Designing an antibody Fv against a Lactobacillales heme-binding protein

An arginine on the N-terminal loop was the most distinctive residue of this site on a heme-binding protein from Lactobacillales, because both chains of the starting antibody closed around it. The structures below were modeled, so every effect on binding is a prediction rather than a measurement.

Target sequence: MAGRKESPWLERKERTVLESGHSSLYVYAQKDRDIQFAKWAQDEHYAVCGGGFPIIEDREVTGAICVSGLAHLEDHKVITEVLKQMI

Starting Fv: VH: EVQLVESGGGLVQPGRSLRLSCTASGFTSSDYFMSWVRQAPGKGLEWVAEIDNKLGNYHTEYAESVKGRFTISRDDSKSIVYLQMNSLRTEDTALYYCTRDIHISISFINLTLSFADVWGKGTTVTVSS VL: DIQMTQSPSSVSASVGDRVTITCRASQSISFAFNWYQQKPGKAPKLLIYAANILQSGVPSRFSGSGSGTDFTLTISSLQPEDFASYFCQQTYSYPLTFGGGTKVEME

Backbone model:
Amino acid sequence: MAGRKESPWLERKERTVLESGHSSLYVYAQKDRDIQFAKWAQDEHYAVCGGGFPIIEDREVTGAICVSGLAHLEDHKVITEVLKQMI
Amino acid sequence: EVQLVESGGGLVQPGRSLRLSCTASGFTSSDYFMSWVRQAPGKGLEWVAEIDNKLGNYHTEYAESVKGRFTISRDDSKSIVYLQMNSLRTEDTALYYCTRDIHISISFINLTLSFADVWGKGTTVTVSS
Amino acid sequence: DIQMTQSPSSVSASVGDRVTITCRASQSISFAFNWYQQKPGKAPKLLIYAANILQSGVPSRFSGSGSGTDFTLTISSLQPEDFASYFCQQTYSYPLTFGGGTKVEME
């Protein structure tokens, strides 16, 4: 059976990261200065909040790592440790 | 600080209903997936149900053994997760834990994983005639 | 459903021993795999997630390894507080499933 691939929370965070080329927290921080990000903050297809991170290969965004919840400062550690699994 | 407290367990006859509550404190409940996991006396752990966070539109998943009989729900304004248990059977006898879950998704390998980083103390449900 | 076969069901050990517990998945689950510790009368506690990542506050004597179908929890030097039951869990697909548990008890 296929893994746990689709969820609205994931699709919204992934879309935010992939279409902006930035972390979803960056998008949140810049929403008052960018009309597109302000519109995304009101759009159910995006997640203008922390927990989404771009994966960059050869200067291009090739994917995202998304974490549910706005976990404590250890979100960065979780992301870096998961990335180590993939090497 | 971060705490989950279950309540509502008790002794009931087969065929009856119970509603469990899980009160969350110390974190913003709407940000997290939440689950129920049970443990029959002297036995291992069994995942029962999961409810998504607000971004996930509160989608639910159930173990086959409880599907159609149990309903997980939440009221984030009160920071409470519920488990409505109908048509109870003796095999539902267990200590029921509420959990806070973290989900991590990695898009380019199409992998989503999760783990329960906070557990409550549990509430006991005994179904006996 | 993905079955998690955990072994041994129990192990008797002394303080200072190296203890190894294994878990096998009935199909590949990549690294969507966790270890939990449960002391008598207490709720389970997360030890390791994503196969080998230690949860915050977990002592470094605990380590996890494996990917795919075969996974191992190692306690490098058993301490008195480590006498407990240990459960593996796969989170690759629904329903989420646990292994049957391993009781680590004093010899």
């Amino acid at each position: 059976m296929a893994g746990r691939k689709e969820s609205p929370w994931l699709e919204r965070k992934e879309r935010t990261v992939l279409e902006s080329g930035h972390s979803s927290l960056y998008v949140y921080a810049q929403k008052d200065r960018d009309i597109q990000f302000a519109k995304w903050a009101q759009d159910e297809h995006y997640a203008v909040c922390g927990g989404g991170f771009p994966i960059i290969e050869d200067r291009e965004v090739t994917g995202a790592i998304c974490v549910s919840g706005l976990a404590h400062l250890e979100d960065h550690k979780v992301i870096t440790e998961v990335l180590k699994q993939m090497i | 600080e971060v705490q989950l407290v279950e309540s509502g367990g008790g002794l009931v006859q087969p065929g009856r209903s119970l509603r469990l509550s899980c009160t969350a404190s110390g974190f913003t409940s709407s940000d997290y997936f939440m689950s129920w996991v049970r443990q029959a006396p002297g036995k291992g752990l069994e995942w029962v149900a999961e409810i998504d966070n607000k971004l996930g539109n509160y989608h639910t998943e159930y173990a086959e053994s409880v599907k159609g009989r149990f309903t997980i729900s939440r009221d984030d304004s009160k920071s409470i997760v519920y488990l409505q248990m109908n048509s109870l059977r003796t095999e539902d006898t267990a200590l029921y834990y509420c959990t806070r879950d973290i989900h991590i998704s990695i898009s380019f390998i199409n992998l989503t994983l999760s783990f329960a980083d906070v557990w409550g103390k549990g509430t006991t449900v005994t179904v006996s005639s | 459903d993905i079955q998690m076969t955990q072994s041994p069901s129990s192990v008797s050990a002394s303080v200072g021993d190296r203890v190894t517990i294994t878990c096998r998945a009935s199909q590949s689950i990549s690294f969507a795999f966790n270890w939990y510790q449960q002391k008598p009368g207490k709720a389970p506690k997360l030890l390791i997630y994503a196969a080998n990542i230690l949860q915050s506050g977990v002592p470094s004597r605990f380590s996890g390894s494996g990917s795919g179908t075969d996974f191992t929890l190692t306690i490098s030097s058993l301490q008195p507080e480590d006498f407990a039951s240990y459960f593996c869990q796969q989170t690759y697909s629904y329903p989420l499933t646990f292994g049957g548990g391993t009781k680590v008890e004093m010899e």

Numbering runs sequentially along each chain. Antibody residues are labeled heavy-chain or light-chain, and unlabeled residues belong to the target. At the start, that arginine, Arg4, formed a salt bridge with heavy-chain Glu50 and hydrogen bonds with partners including heavy-chain Ser114 and light-chain Tyr94. CDR-H3 paired backbone to backbone with the target strand from Ala64 to Ser68.

In step 1, light-chain Y92F was evaluated for its effect on binding, and the prediction was neutral. Phenylalanine still rested against Ala2 and Gly3, kept the backbone hydrogen bond with Arg4 and also reached Met1, so the hydroxyl seemed dispensable. The starting design remained the reference, meaning the best design so far.

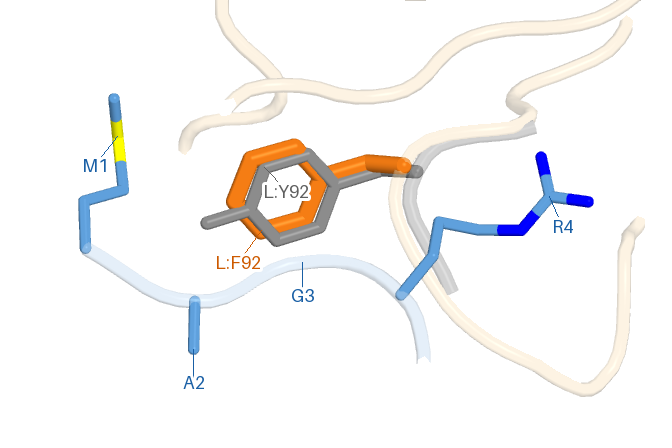
Light-chain Y92F beside Met1 through Arg4, with the old side chain gray, the new one orange and target residues blue. Here and below, any dashes link polar atoms that lie close in one sampled model; the discussion ignores those that don't recur across predictions.

Step 2 combined heavy-chain Y32T, E50D and F108L, and the predicted outcome was an improvement. Threonine largely withdrew from Gly69, and the shorter aspartate lost the Arg4 salt bridge. Leucine kept the contact with Met86 and added Ile55 and Thr62. A better fit to this mostly nonpolar patch may have outweighed the losses, though no mutation was isolated. All three entered the reference.

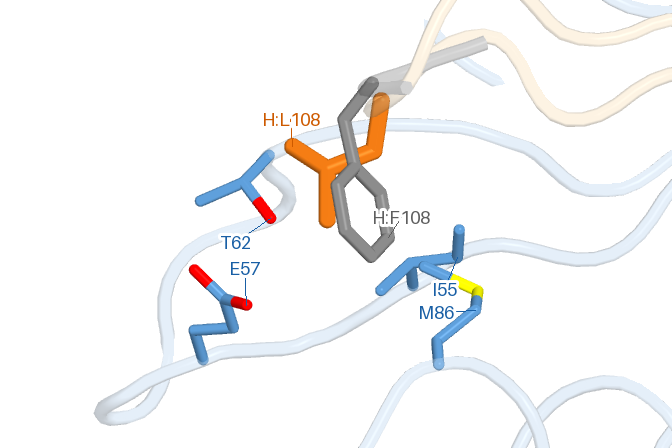
Heavy-chain F108L among Ile55, Glu57, Thr62 and Met86.

In step 3, the variant with heavy-chain H103F and S105A and light-chain Y94S was predicted to bind more weakly than the reference. The backbone bonds to Cys66 and Ser68 survived, but alanine could not hydrogen-bond to Glu6, and the small serine gave up the tyrosine's bond and packing with Arg4. Those losses plausibly mattered, although heavy-chain Asp50 gained a salt bridge to Arg4.

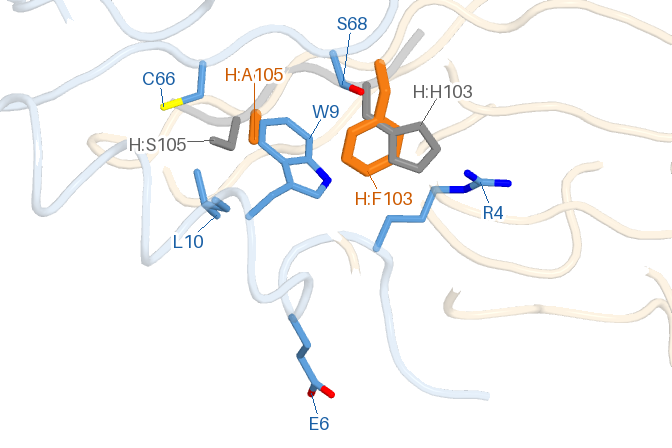
Heavy-chain S105A and H103F near Arg4, Glu6, Trp9, Leu10, Cys66 and Ser68.

In step 4, the computed affinity of light-chain Q27V came out about even with the reference. Glutamine had leaned on Met1, whereas valine only grazed it, suggesting that this peripheral contact contributed little. The mutation was not kept.

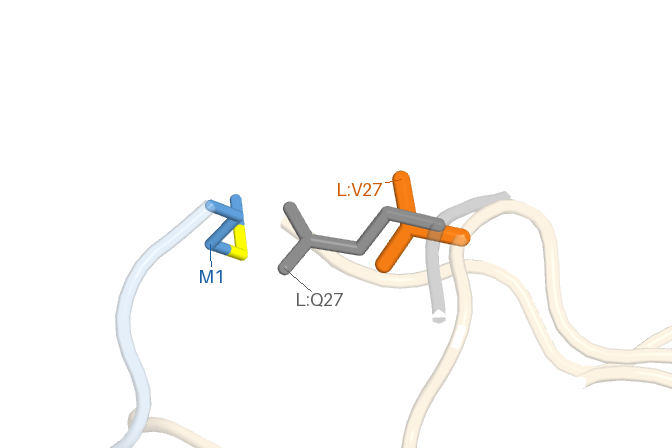
Light-chain Q27V next to Met1.

Step 5 evaluated heavy-chain L55M, and the prediction was favorable. Both side chains lay against Trp9, and a backbone hydrogen bond to Arg12 disappeared. Flexible methionine may fit the indole ring better than branched leucine, but the contacts alone did not explain the gain. This variant became the reference.

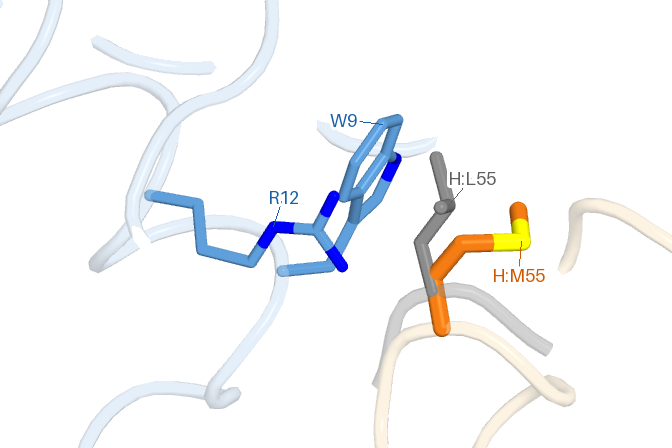
Heavy-chain L55M with Trp9 and Arg12.

In step 6, the modeled outcome of heavy-chain S114K was a large loss. Serine had hydrogen-bonded to Arg4, while lysine found no stable partner, and heavy-chain Thr112 also lost its packing against the arginine. New Arg4 contacts from heavy-chain Asn110 did not compensate. A long, positive side chain probably suited neither the space nor the charge there.

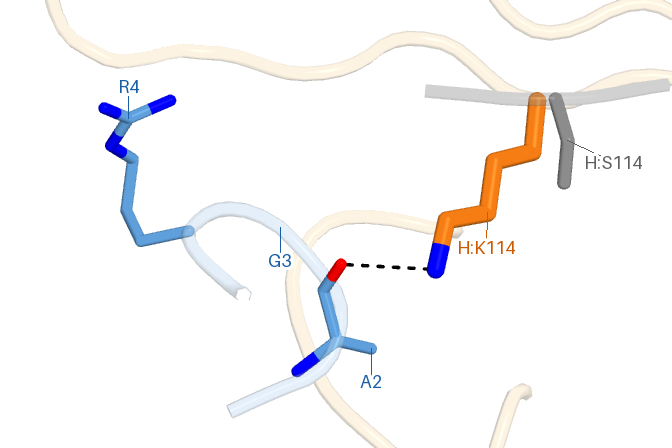
Heavy-chain S114K near Ala2, Gly3 and Arg4.

The step 7 variant, with heavy-chain D50R, S105D and T112I, was predicted to be a far weaker binder than the reference. It could not be placed reliably on the target, so its contacts were unknown. Judging from the reference, it put a positive charge near Arg4 and a negative one where serine had bonded to Glu6, making repulsion a reasonable guess.

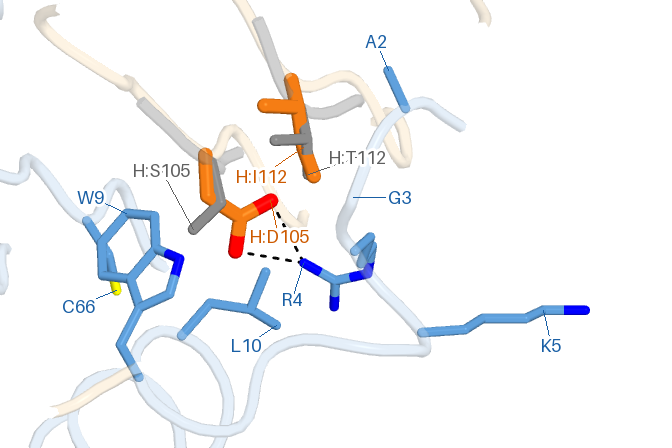
Heavy-chain S105D and T112I with Ala2 through Lys5, Trp9, Leu10 and Cys66.

In step 8, heavy-chain M55L, T112Y, S114W and F115Y together came out behind the reference in predicted affinity. Leucine and the tyrosine at heavy-chain position 112 both made broader contacts around Trp9. However, tryptophan lost the serine's bond to Arg4, and the other tyrosine lost the phenylalanine's contact with Leu73. The extra packing apparently could not repay those losses.

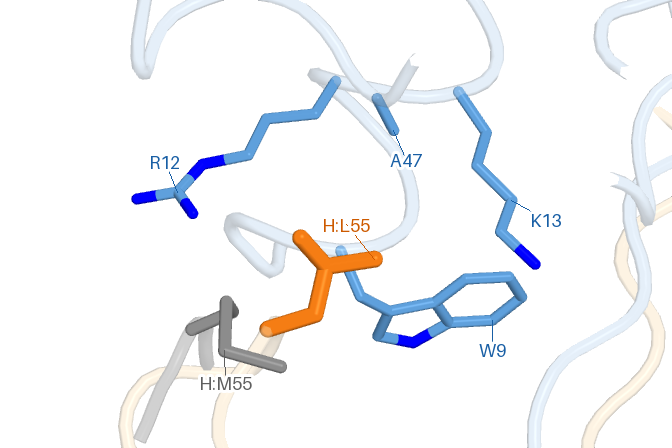
Heavy-chain M55L among Trp9, Arg12, Lys13 and Ala47.

Step 9 evaluated heavy-chain H103F, S105A, S107E and T112R, and the prediction was strongly unfavorable. Arginine gained a salt bridge with Glu6, but alanine again removed a hydrogen bond to that residue. Glutamate lost the serine's side-chain bond to the Ala64 backbone and sat close to Glu14. Repulsion between these acids likely contributed, though its share could not be separated.

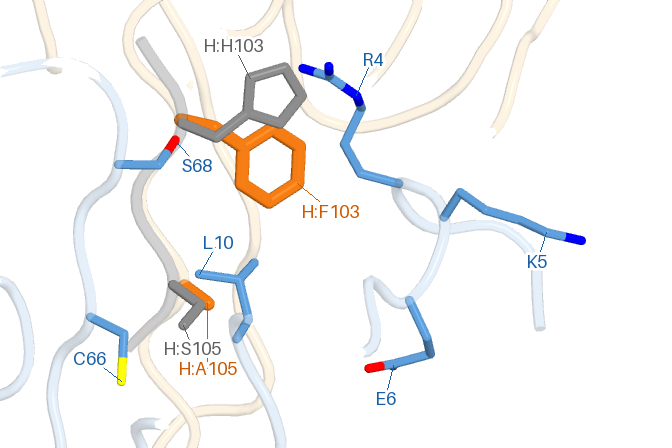
Heavy-chain H103F and S105A beside Arg4, Lys5, Glu6, Leu10, Cys66 and Ser68.

In step 10, the outcome of heavy-chain I102G, S105E and S107I was a large predicted loss. No trustworthy arrangement of the complex emerged. In the reference, the isoleucine had touched Gly69 and Leu73, and the serine hydroxyls had bonded to Glu6 and Ala64. Removing these side chains while adding an acid near Glu6 may have unseated the loop.

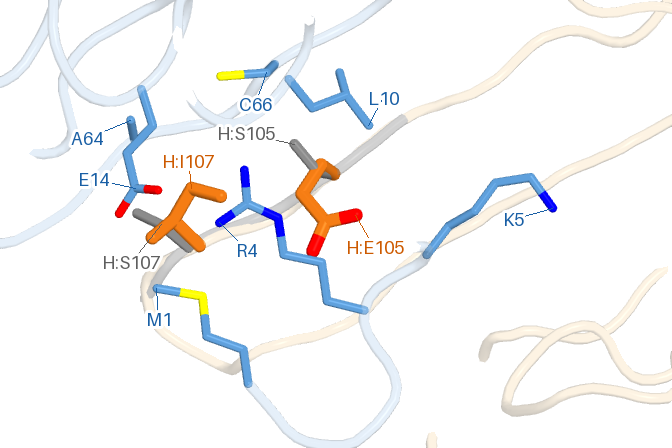
Heavy-chain S105E and S107I with target residues including Leu10, Glu14, Ala64 and Cys66.

In step 11, the heavy-chain H103W variant was modeled as a weaker binder than the reference. Tryptophan preserved the backbone pairing with Ser68 and reached Lys5, but packing against Glu6, Ser7 and Gly69 was lost elsewhere. The bulky ring seems to have displaced its neighbors.

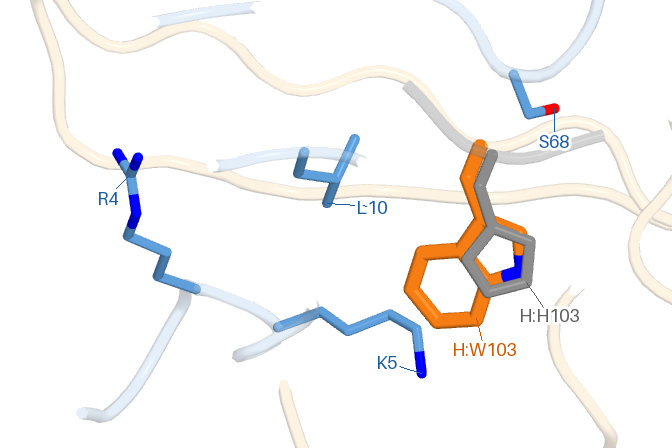
Heavy-chain H103W near Arg4, Lys5, Leu10 and Ser68.

Step 12 joined heavy-chain D50E and G56D to light-chain F31Q and Y92F, and the computed affinity came out ahead. The longer glutamate restored the Arg4 salt bridge. Where glycine had scarcely met the target, aspartate hydrogen-bonded to Ser7 and the Trp9 backbone and rested on Pro8; acidic side chains often suit the exposed amides at the start of a helix. Glutamine gave up packing on Val82 and Gln85, while phenylalanine lost the tyrosine's bonds to the Met1 and Gly3 backbones but stayed against both. The heavy-chain pair plausibly drove the gain, although neither was tested alone. All four entered the reference.

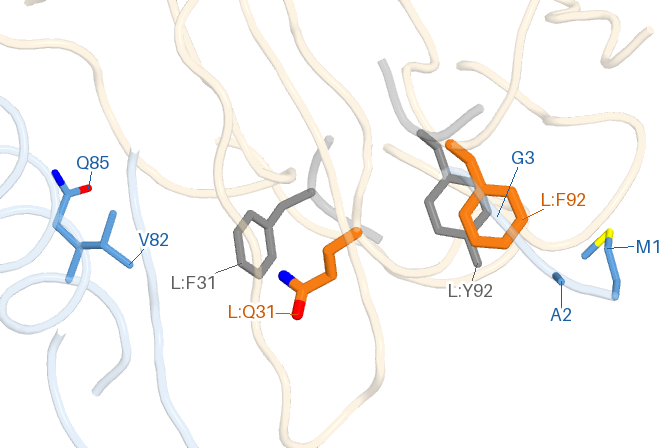
Light-chain Y92F and F31Q with Met1, Ala2, Gly3, Val82 and Gln85.

Step 13 evaluated heavy-chain S107H, and the prediction was unfavorable. Histidine gained a hydrogen bond to Glu14 and touched Leu18 and Ala64, but lost the hydroxyl's bond to the Ala64 backbone. A small residue that reinforced the strand pairing seemed more useful than a larger one that reached farther.

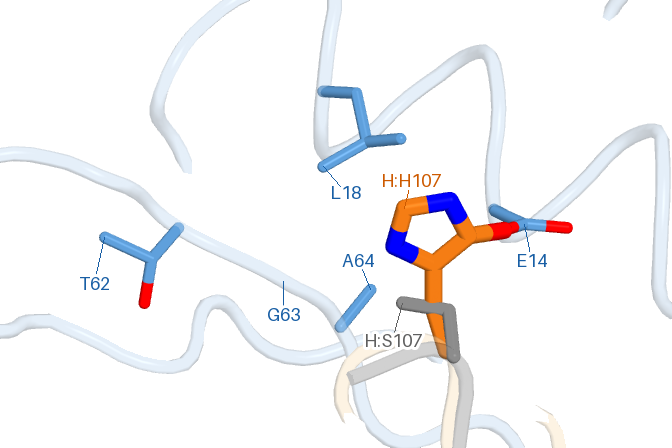
Heavy-chain S107H beside Glu14, Leu18 and Thr62 through Ala64.

In step 14, the predicted outcome of heavy-chain D31G and M55L with light-chain I53L was a loss. Glycine surrendered most of the contact with Leu70, while the heavy-chain leucine still met Trp9 and the light-chain leucine still met Val82 and Gln85. Heavy-chain Asn53 also lost its bond to Ser68. Reversing step 5 may account for part of the decline.

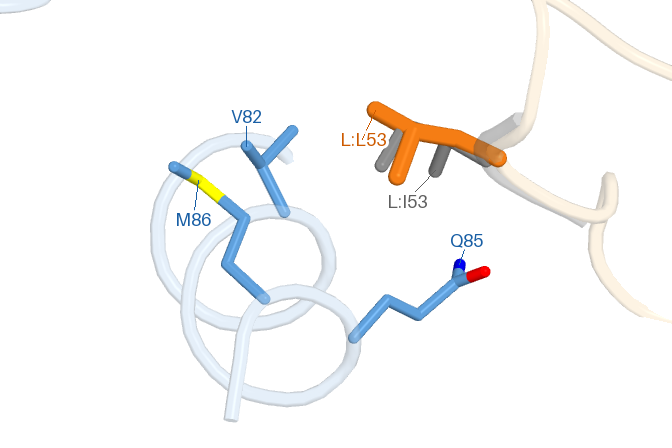
Light-chain I53L near Val82, Gln85 and Met86.

In step 15, the heavy-chain H103Q variant was about the same as the reference in predicted binding, and it was not kept. Glutamine made the same backbone bond with Ser68, suggesting that the histidine ring itself was not required.

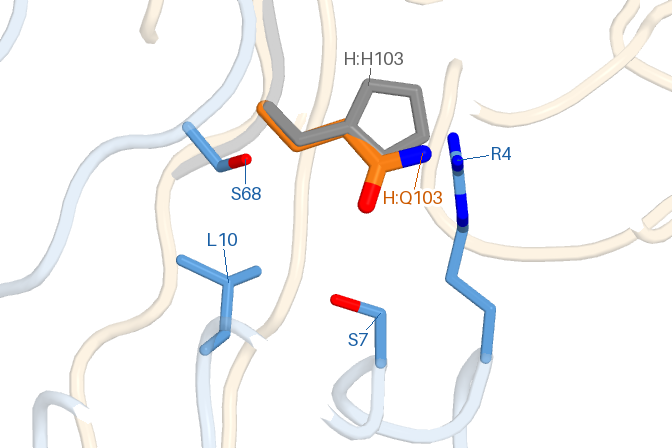
Heavy-chain H103Q with Arg4, Ser7, Leu10 and Ser68.

The best design overall came from step 12. It was predicted to bind far better than the start, with a confidently modeled interface. It carried heavy-chain Y32T, L55M, G56D and F108L and light-chain F31Q and Y92F, with heavy-chain position 50 back at glutamate.

Final Fv: VH: EVQLVESGGGLVQPGRSLRLSCTASGFTSSDTFMSWVRQAPGKGLEWVAEIDNKMDNYHTEYAESVKGRFTISRDDSKSIVYLQMNSLRTEDTALYYCTRDIHISISLINLTLSFADVWGKGTTVTVSS VL: DIQMTQSPSSVSASVGDRVTITCRASQSISQAFNWYQQKPGKAPKLLIYAANILQSGVPSRFSGSGSGTDFTLTISSLQPEDFASYFCQQTFSYPLTFGGGTKVEME

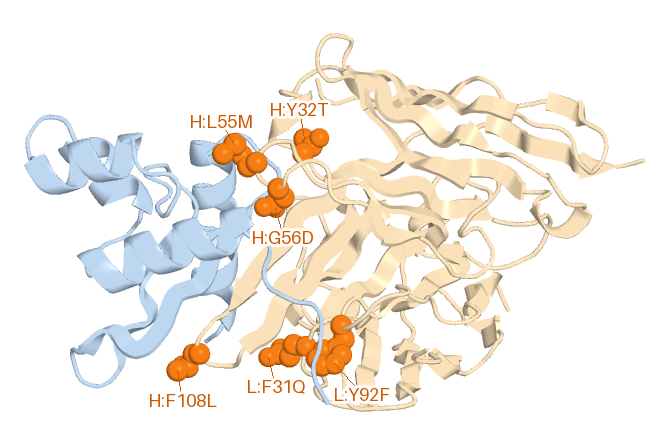
The final complex, with the target pale blue, the antibody pale orange and side chains that differ from the start as orange spheres.

Taken together, the predictions favored a binder that enclosed Arg4 and paired CDR-H3 with the Ala64 to Ser68 strand. Around the arginine, that meant an acid at heavy-chain position 50, the small hydroxyl side chain of heavy-chain Ser114 and the phenol of light-chain Tyr94. Along the strand, it meant serines at heavy-chain positions 105 and 107, the former varied only in combinations, alternating with nonpolar residues at heavy-chain positions 104, 106 and 108. Near Trp9, the models preferred heavy-chain Met55 and, less certainly, heavy-chain Asp56.

The predictions tolerated glutamine at heavy-chain position 103 but disfavored large aromatic rings there, as well as bulky replacements at heavy-chain positions 107 and 114. They also argued against placing positive charge beside Arg4 or negative charge beside Glu6 and Glu14.